Shaping an antibody against D-ribose pyranase

A lone aspartate, set in a loop between lysines, marked this site on D-ribose pyranase from Clostridium perfringens. Beside it lay a strand bearing hydrophobic side chains, and helices rich in charged residues.

Target sequence: MRKTSLLNSNISSVISKMGHTDMLAIGDCGLPIPKETERIDLALIKGVPGFIETLKAILEELQVEEVLIAKETEKVSPELFTKIKEIIKDTKITFISHEELKKELKDCKAVVRTGEQTPYANIILKSGVVF

Starting antibody Fv: VH: QVQLVQSGAEVKKPGASVKVSCKAFGYTFTDYWMHWVRQAPGQGLEWVGWINFYKGKTNYAQKFQGRVTMTRDTSISTAYMELSRLRSDDTAVYYCARDKNFAGELDIWGQGTMVTVSS VL: DIQMTQSPSSVSASVGDRVTIACRASESVTINLNWYQQRPGKAPQLLIYAADFLQSGVPSRFSGSGSGTDFTLTINSLQPEDFATYYCQQTKGRTQTFGGGTKLEIK

Predicted complex (target, then binder):
Amino acid sequence: MRKTSLLNSNISSVISKMGHTDMLAIGDCGLPIPKETERIDLALIKGVPGFIETLKAILEELQVEEVLIAKETEKVSPELFTKIKEIIKDTKITFISHEELKKELKDCKAVVRTGEQTPYANIILKSGVVF
Amino acid sequence: QVQLVQSGAEVKKPGASVKVSCKAFGYTFTDYWMHWVRQAPGQGLEWVGWINFYKGKTNYAQKFQGRVTMTRDTSISTAYMELSRLRSDDTAVYYCARDKNFAGELDIWGQGTMVTVSS
Amino acid sequence: DIQMTQSPSSVSASVGDRVTIACRASESVTINLNWYQQRPGKAPQLLIYAADFLQSGVPSRFSGSGSGTDFTLTINSLQPEDFATYYCQQTKGRTQTFGGGTKLEIK
Repeated sequence: MRKTSLLNSNISSVISKMGHTDMLAIGDCGLPIPKETERIDLALIKGVPGFIETLKAILEELQVEEVLIAKETEKVSPELFTKIKEIIKDTKITFISHEELKKELKDCKAVVRTGEQTPYANIILKSGVVF
Repeated sequence: QVQLVQSGAEVKKPGASVKVSCKAFGYTFTDYWMHWVRQAPGQGLEWVGWINFYKGKTNYAQKFQGRVTMTRDTSISTAYMELSRLRSDDTAVYYCARDKNFAGELDIWGQGTMVTVSS
Repeated sequence: DIQMTQSPSSVSASVGDRVTIACRASESVTINLNWYQQRPGKAPQLLIYAADFLQSGVPSRFSGSGSGTDFTLTINSLQPEDFATYYCQQTKGRTQTFGGGTKLEIK
């Protein structure tokens, strides 16, 4: 039995292969995912799984040095943005436009799709070092 | 009210160290990061570095690596910046500034601390 | 480090004028560009963040624009309290840098 809460083997496999500065994205149910990027589709029904619970589970396994967040997330979904900050208190945020976030997805190792319906509930996690 | 209050002016000789304090009022200290920015007389703003208050992680400008140490005491909502091996070109006003979004958006500034380095 | 170049270094203007200040980065900072105002003898104050978002409490005569390497701060209908020095700041890099400043003086 694994010691952490993350049980998804596809996510764990991607994380185990990530080097420093490799990227993993987590997105809402509406985020368009490029065809060339690995899709890890967790969405079951509207709202399930949630974005925040998925983020927490991944961050127990992945050391992150920086995150990319669309500025629209702060503007349009401020309550979600506050919850993100509560989770990543020691990690730098770099803002990008939502259009640029969508372009960055092709350079991610995978995109984890959630059932989240909150607008702009998307984050790109940049892997750090564990030392 | 939300504010940052810094320690008073310092006069130091070359080779000494200085430790500037910055006390936060009116907000949850551990929800934000702190930056330090200096300004030599008649000159522009120069970024020194940041410290987060959750785990005390730091990031310094290259020019200050090895001479600056940023710390915090969360029990009294206070940040510190210590600069060692002072030289005359370290003479500046040193500001602390709150980072509202972990993104370098410095929304609340202290009043500044003048540090004068002279022989 | 990402170098930030402001222009002009100073500008003279009258109350009611429209003023623009430019900031150029040595490489793309996307939208990670902030603007600050510093009045003489005072600490800087945040005006604009993420290129074009107005900080709470800042008058609407201030606006920012740009993305990538080229950014502009615009002040419409200049007021007496706007005579100050303005700084841009990039936050994209691991280290952060300010522009050299633009001093706005009364004509």

All structures and outcomes here were computed predictions, and none was measured. Numbering ran sequentially along each chain.

At the start, heavy-chain Trp33 lay across that aspartate, the target's Asp90, while heavy-chain Phe102 paired backbones with target Ile93. The light chain covered target Lys71 and much of the strand.

Variant 1. Heavy-chain Lys55→Arg and Phe102→Tyr changed a lysine grazing target Asp90 and a ring against target Lys85, Lys89 and Ile93. The score hardly moved, and the parent sequence stayed. Arg55 formed a salt bridge with Asp90 and Tyr102 added target Ile88, but lost light-chain packing on target Lys71 may have offset this.

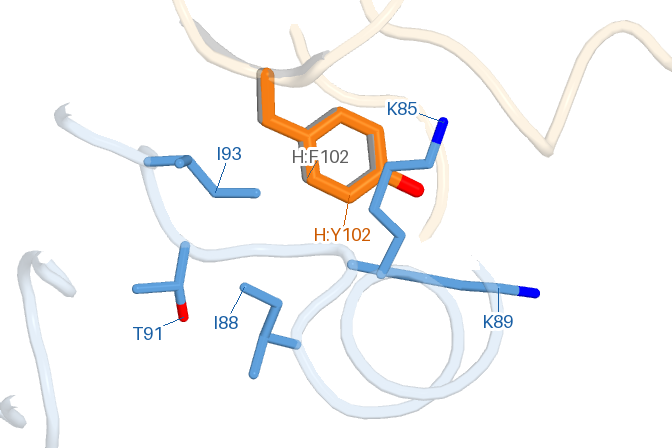
Heavy-chain Phe102→Tyr, old side chain gray and new orange, with target Lys85, Ile88, Lys89 and Ile93 in blue. Dashes in these pictures mark polar contacts in a single prediction; some don't hold up in repeat predictions, and the text doesn't count them.

Variant 2. Heavy-chain Phe53→Pro, at a position without lasting contact, accompanied light-chain Ile31→Leu and Lys92→Tyr. The isoleucine had touched target Phe95 and Ile96, the lysine target Lys92 and Thr94. Predicted binding was about the same. Leu31 traded Phe95 for target Lys71 and Ser97, perhaps an even exchange, and Tyr92 kept the old contacts.

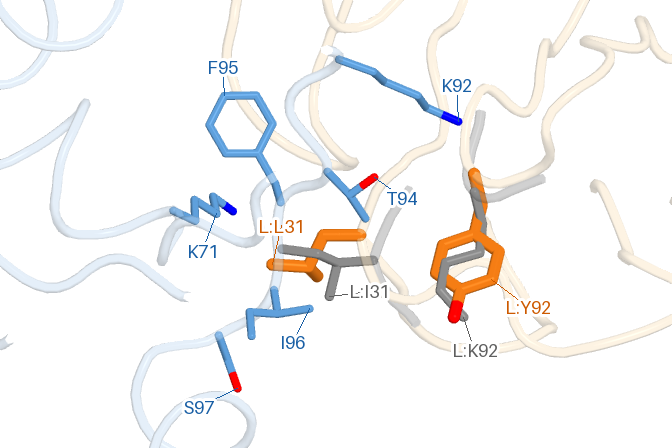
Light-chain Ile31→Leu and Lys92→Tyr near target Lys71, Lys92 and Thr94 through Ser97.

Variant 3. Heavy-chain Trp33→Pro, Asn101→Leu and Phe102→Tyr replaced, respectively, the cover over the target's loop, a hydrogen-bond partner of target Glu74 and Lys85, and the ring on target Ile93. The calculation strongly disfavored this variant. No reliable binding geometry emerged. Since Tyr102 had been tolerated earlier, suspicion fell on the other two changes.

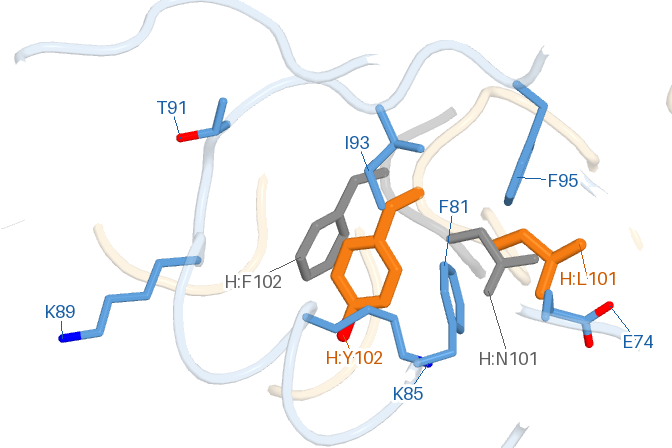
Heavy-chain Asn101→Leu and Phe102→Tyr with target Glu74, Phe81, Lys85 and Ile93.

Variant 4. Heavy-chain Thr30→Leu and Asn52→Gln joined light-chain Thr91→Tyr. Thr30 had no regular partner, Asn52 touched target Asp90, and Thr91's backbone bonded to target Lys92. The result was inferior by the score. Those contacts survived, but heavy-chain packing on target Lys89 and Ile93 thinned, suggesting that added bulk displaced neighbors.

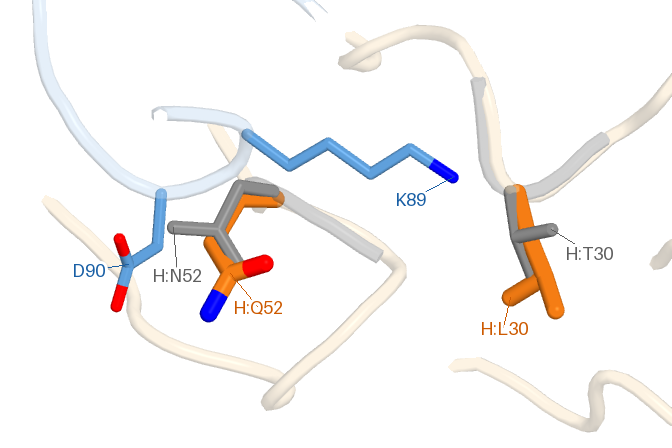
Heavy-chain Asn52→Gln and Thr30→Leu with target Lys89 and Asp90.

Variant 5. Heavy-chain Tyr54→Gln and Glu105→Ser replaced a ring on target Lys89 and Asp90, and an acid that touched target Phe95 and paired with Lys71 close to Glu74. This was predicted to boost binding and became the parent sequence. Gln54's backbone bonded to Asp90, while Ser105 made no lasting contact. Relief of repulsion from Glu74 may have outweighed the lost salt bridge, though neither change was tested alone.

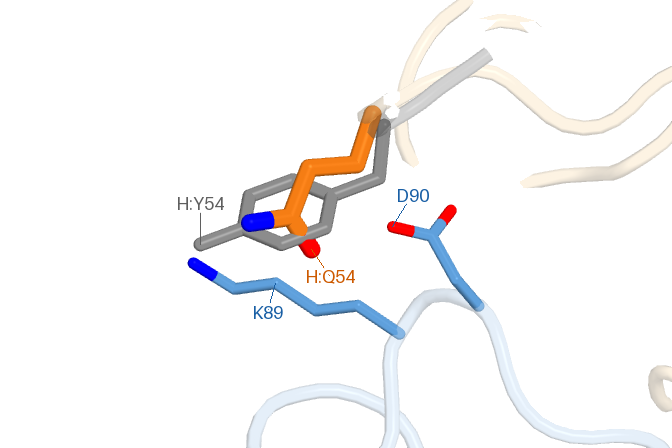
Heavy-chain Tyr54→Gln beside target Lys89 and Asp90.

Variant 6. Light-chain Ile31→Leu, Asp52→Glu and Lys92→Trp came next. Ile31 had touched target Lys71, Phe95 and Ile96, Asp52 had paired with Lys71, and the lysine had rested on target Thr94. The calculation disfavored the combination. The salt bridge held, but light-chain Leu31 and Asn32 no longer packed against Phe95, a plausible cost.

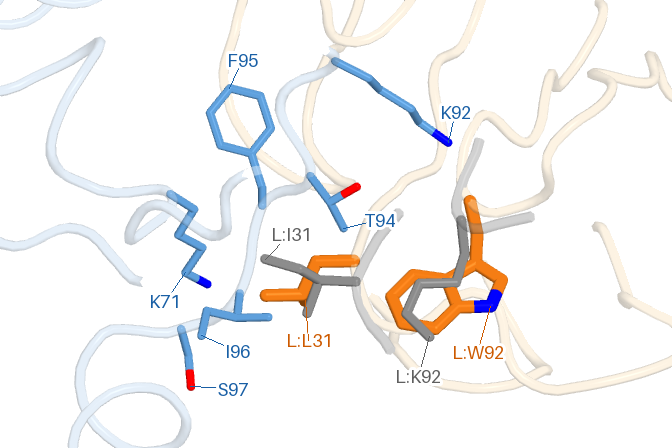
Light-chain Ile31→Leu and Lys92→Trp near target Lys71, Thr94, Phe95 and Ile96.

Variant 7. Heavy-chain Asn52→Ala, Gln54→Tyr and Lys55→Arg altered two residues hydrogen-bonded to target Asp90 and one that brushed it. Superior by the score, this became the parent sequence. The backbones of heavy-chain residues 54 through 57 now all bonded to Asp90. The smaller Ala52 may have let the loop close around the aspartate, although its effect was not isolated.

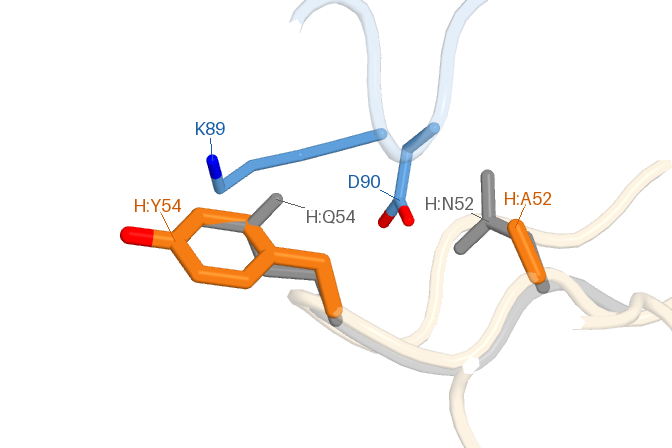
Heavy-chain Gln54→Tyr and Asn52→Ala beside target Lys89 and Asp90.

Variant 8. Heavy-chain Phe53→Leu and light-chain Lys92→Tyr changed residues that skimmed target Asp90 and leaned on target Thr94, respectively. The calculation had no real preference. Several backbone bonds to Asp90 disappeared, possibly balanced by a new salt bridge from heavy-chain Arg55.

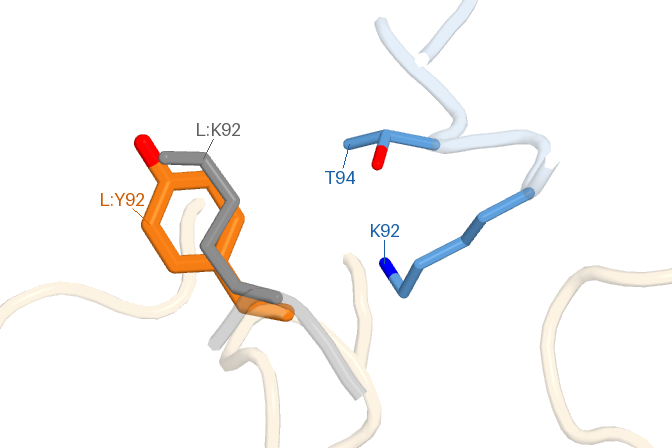
Light-chain Lys92→Tyr with the target's Lys92 and Thr94.

Variant 9. Heavy-chain Asp31→Trp and Ala103→Ile enlarged a residue just reaching target Lys85 and another seated on target Ile93 and Phe95. They were predicted to diminish binding. Trp31 found no steady partner, and Ile103 kept alanine's contacts but perhaps crowded heavy-chain Asn101, which left Phe95.

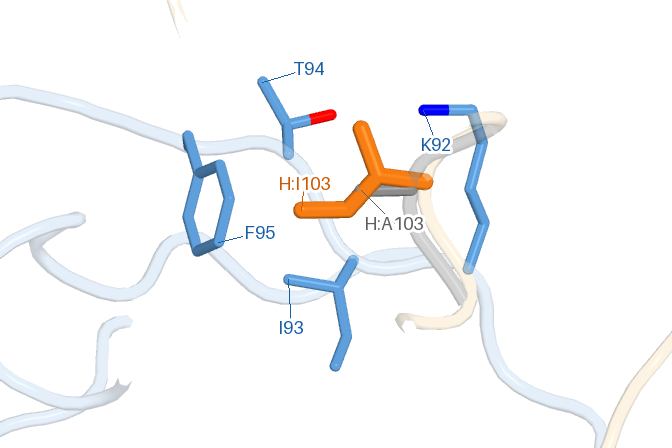
Heavy-chain Ala103→Ile against target Lys92 through Phe95.

Variant 10. Heavy-chain Gly56→Lys and Lys100→His replaced a glycine bonded to target Asp90 and a lysine then paired with target Glu74. The variant scored as inferior. Both interactions vanished, as did heavy-chain Lys57's hold on Asp90. Glycine's flexibility, lysine's charge or both probably mattered.

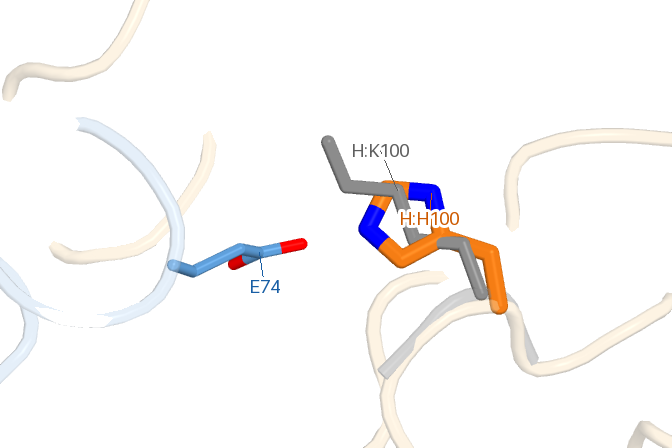
Heavy-chain Lys100→His near target Glu74.

Variant 11. Light-chain Ile31→Val trimmed a side chain on target Lys71, Phe95 and Ile96, while light-chain Phe53→Tyr extended a ring on target Lys71 and Lys75. Slightly favored by the calculation, the pair entered the parent sequence. Packing persisted, Tyr53 bonded to Lys71's backbone, and light-chain Thr30 to Phe95's. Either bond could have supplied the small gain.

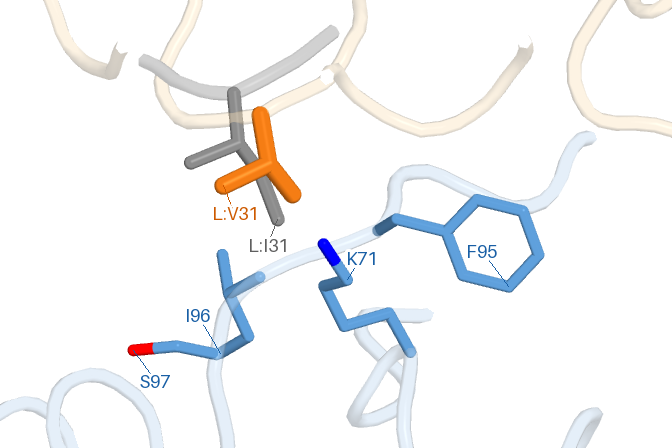
Light-chain Ile31→Val among target Lys71, Phe95, Ile96 and Ser97.

Variant 12. Heavy-chain Phe102→Gln and Ser105→Asp came with light-chain Lys92→Phe. Only Phe102 had been well engaged, among target Lys85, Ile88, Lys89 and Ile93. The score stayed about level. Gln102 retained the backbone pairing and bonded to the backbones of target Lys89 and Thr91, apparently compensating for lost packing.

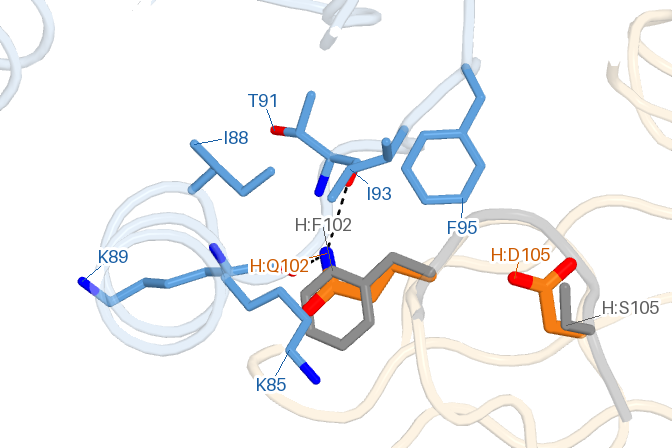
Heavy-chain Phe102→Gln and Ser105→Asp with target Lys89, Thr91, Ile93 and Phe95.

Variant 13. Heavy-chain Phe102→Trp enlarged that same ring, and light-chain Thr91→Asp charged a residue whose backbone bonded to target Lys92. Predicted binding diminished. Both kept their contacts, but heavy-chain Trp33, Lys100 and Asn101 each lost one, possibly because the larger ring pushed them aside.

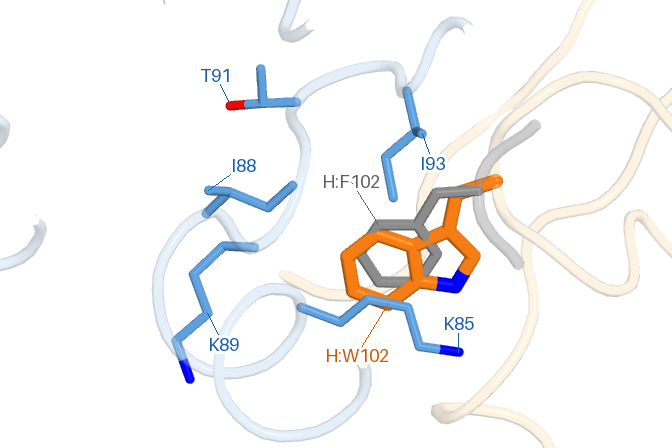
Heavy-chain Phe102→Trp among target Lys85, Ile88, Lys89 and Ile93.

Variant 14. Heavy-chain Trp33→Glu and light-chain Thr30→Val replaced the ring spanning target Lys89 through Lys92 and the hydroxyl bonded to target Phe95's backbone. The calculation disfavored them. Glu33 gave up the packing and brought negative charge near target Asp90, while Val30 lost the hydrogen bond. Both likely contributed.

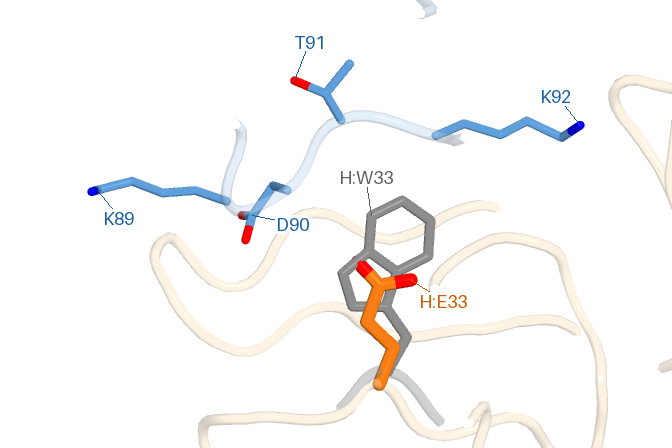
Heavy-chain Trp33→Glu beside target Lys89 through Lys92.

Variant 15. Heavy-chain Ala52→Tyr changed a residue touching target Asp90, and light-chain Thr30→Asp one engaging target Phe95 and Ile96. The prediction was essentially unchanged. Tyr52 still met Asp90, so smallness was not essential there. Asp30 largely disengaged, perhaps offset by new heavy-chain contacts with target Lys89 and Lys92.

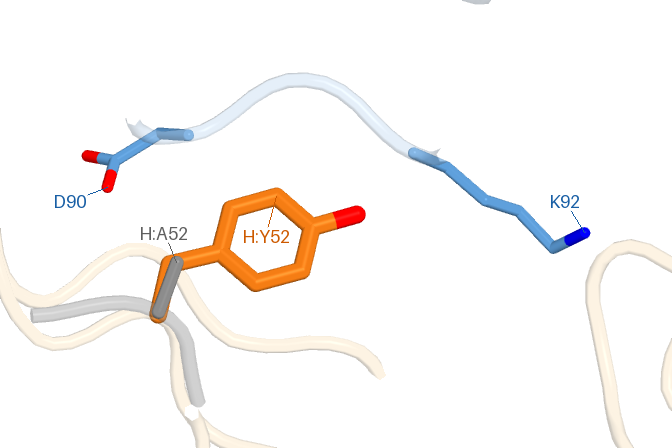
Heavy-chain Ala52→Tyr with target Asp90 and Lys92.

Variant 16. Heavy-chain Trp33→Glu and Phe102→Lys exchanged the rings on the target's loop and Ile93 for charges. This was slightly inferior by the score. Glu33 again faced target Asp90, while Lys102 preserved the backbone pairing. A new salt bridge from light-chain Arg94 to target Glu65 may have softened the loss.

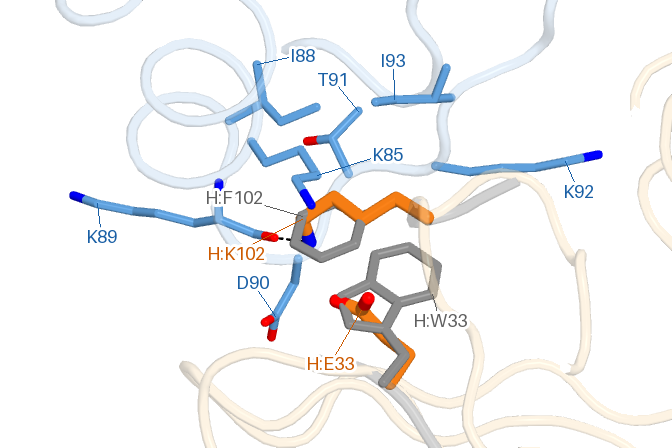
Heavy-chain Phe102→Lys and Trp33→Glu with target Lys85 and Ile88 through Ile93.

Variant 17. Heavy-chain Phe53→Leu and light-chain Gly93→Ser, at glancing contacts with target Asp90 and Lys92, accompanied heavy-chain Phe102→Gln at the ring on target Ile93. The variant roughly tied with the parent sequence, which stayed. Gln102 bonded to the backbones of target Ile88 and Thr91, again suggesting that polar bonds could replace some packing.

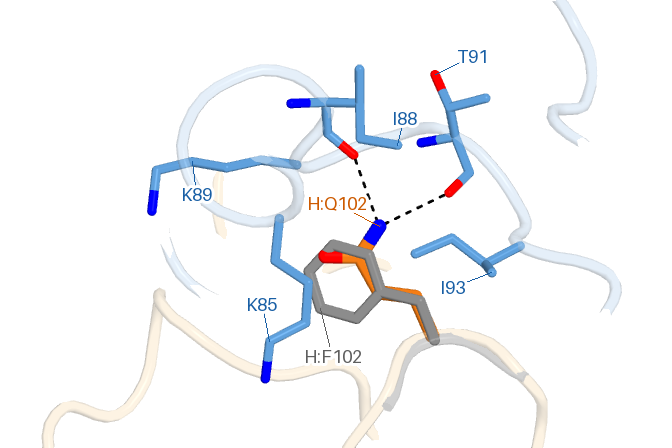
Heavy-chain Phe102→Gln among target Ile88, Lys89, Thr91 and Ile93.

Variant 18. Heavy-chain Phe102→Lys replaced the ring on target Ile93, and light-chain Tyr53→Trp the one bonded to target Lys71's backbone. Together they were predicted to diminish binding. Trp53 reached target Glu72 but lost that bond. Lys102 bonded to target Lys89's backbone as heavy-chain Trp33 let go of it. Either lost bond might explain the decline.

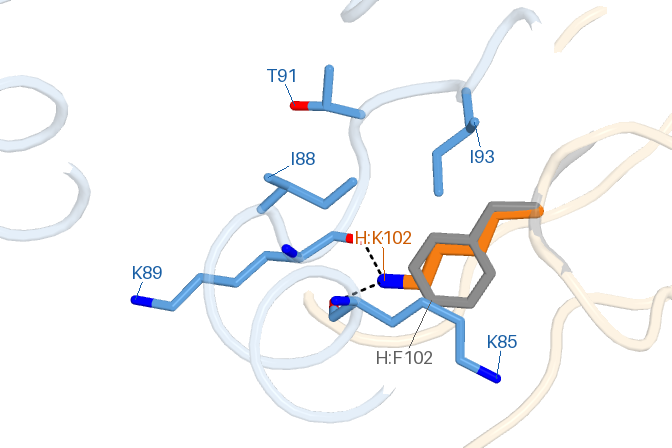
Heavy-chain Phe102→Lys among target Lys85, Ile88, Lys89 and Ile93.

The best design was variant 11, far superior to the start by the score and with a confidently predicted interface. It carried heavy-chain Asn52→Ala, Lys55→Arg and Glu105→Ser, plus light-chain Ile31→Val and Phe53→Tyr.

Final sequence: VH: QVQLVQSGAEVKKPGASVKVSCKAFGYTFTDYWMHWVRQAPGQGLEWVGWIAFYRGKTNYAQKFQGRVTMTRDTSISTAYMELSRLRSDDTAVYYCARDKNFAGSLDIWGQGTMVTVSS VL: DIQMTQSPSSVSASVGDRVTIACRASESVTVNLNWYQQRPGKAPQLLIYAADYLQSGVPSRFSGSGSGTDFTLTINSLQPEDFATYYCQQTKGRTQTFGGGTKLEIK

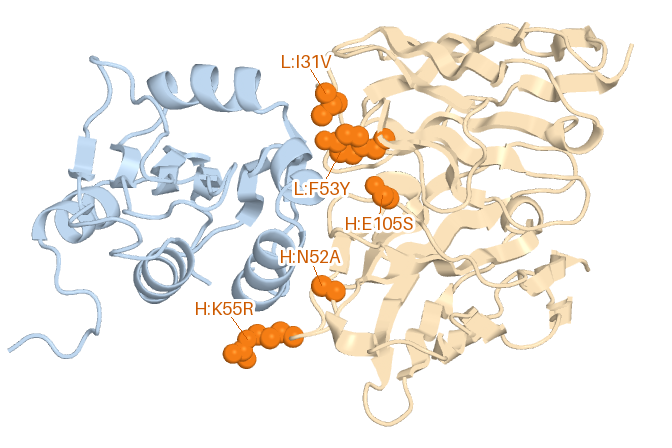
The final complex, target pale blue and antibody pale orange, with side chains differing from the start as orange spheres.

So what did this target want? Around its Asp90, the predictions favored a tryptophan cover at heavy-chain 33 and a cradle of backbone hydrogen bonds from heavy-chain 54 through 57, with glycine at 56. Along target Ile93 and Phe95, they favored backbone pairing from heavy-chain 102, where phenylalanine, tyrosine and glutamine all served, flanked by Asn101 and a small Ala103. In the light chain, they favored a compact hydrophobic residue at 31, an acid at 52 facing target Lys71, and side chains able to bond to the target's backbone at 30, 32 and 53.

The calculation disfavored variants with glutamate or proline at heavy-chain 33, extra bulk from heavy-chain Trp102 or Ile103, or tryptophan at light-chain 53. It also preferred a design without heavy-chain Glu105 near target Glu74, although the shorter aspartate was tolerated. Because changes always came in groups, each of these single-position preferences remained an inference.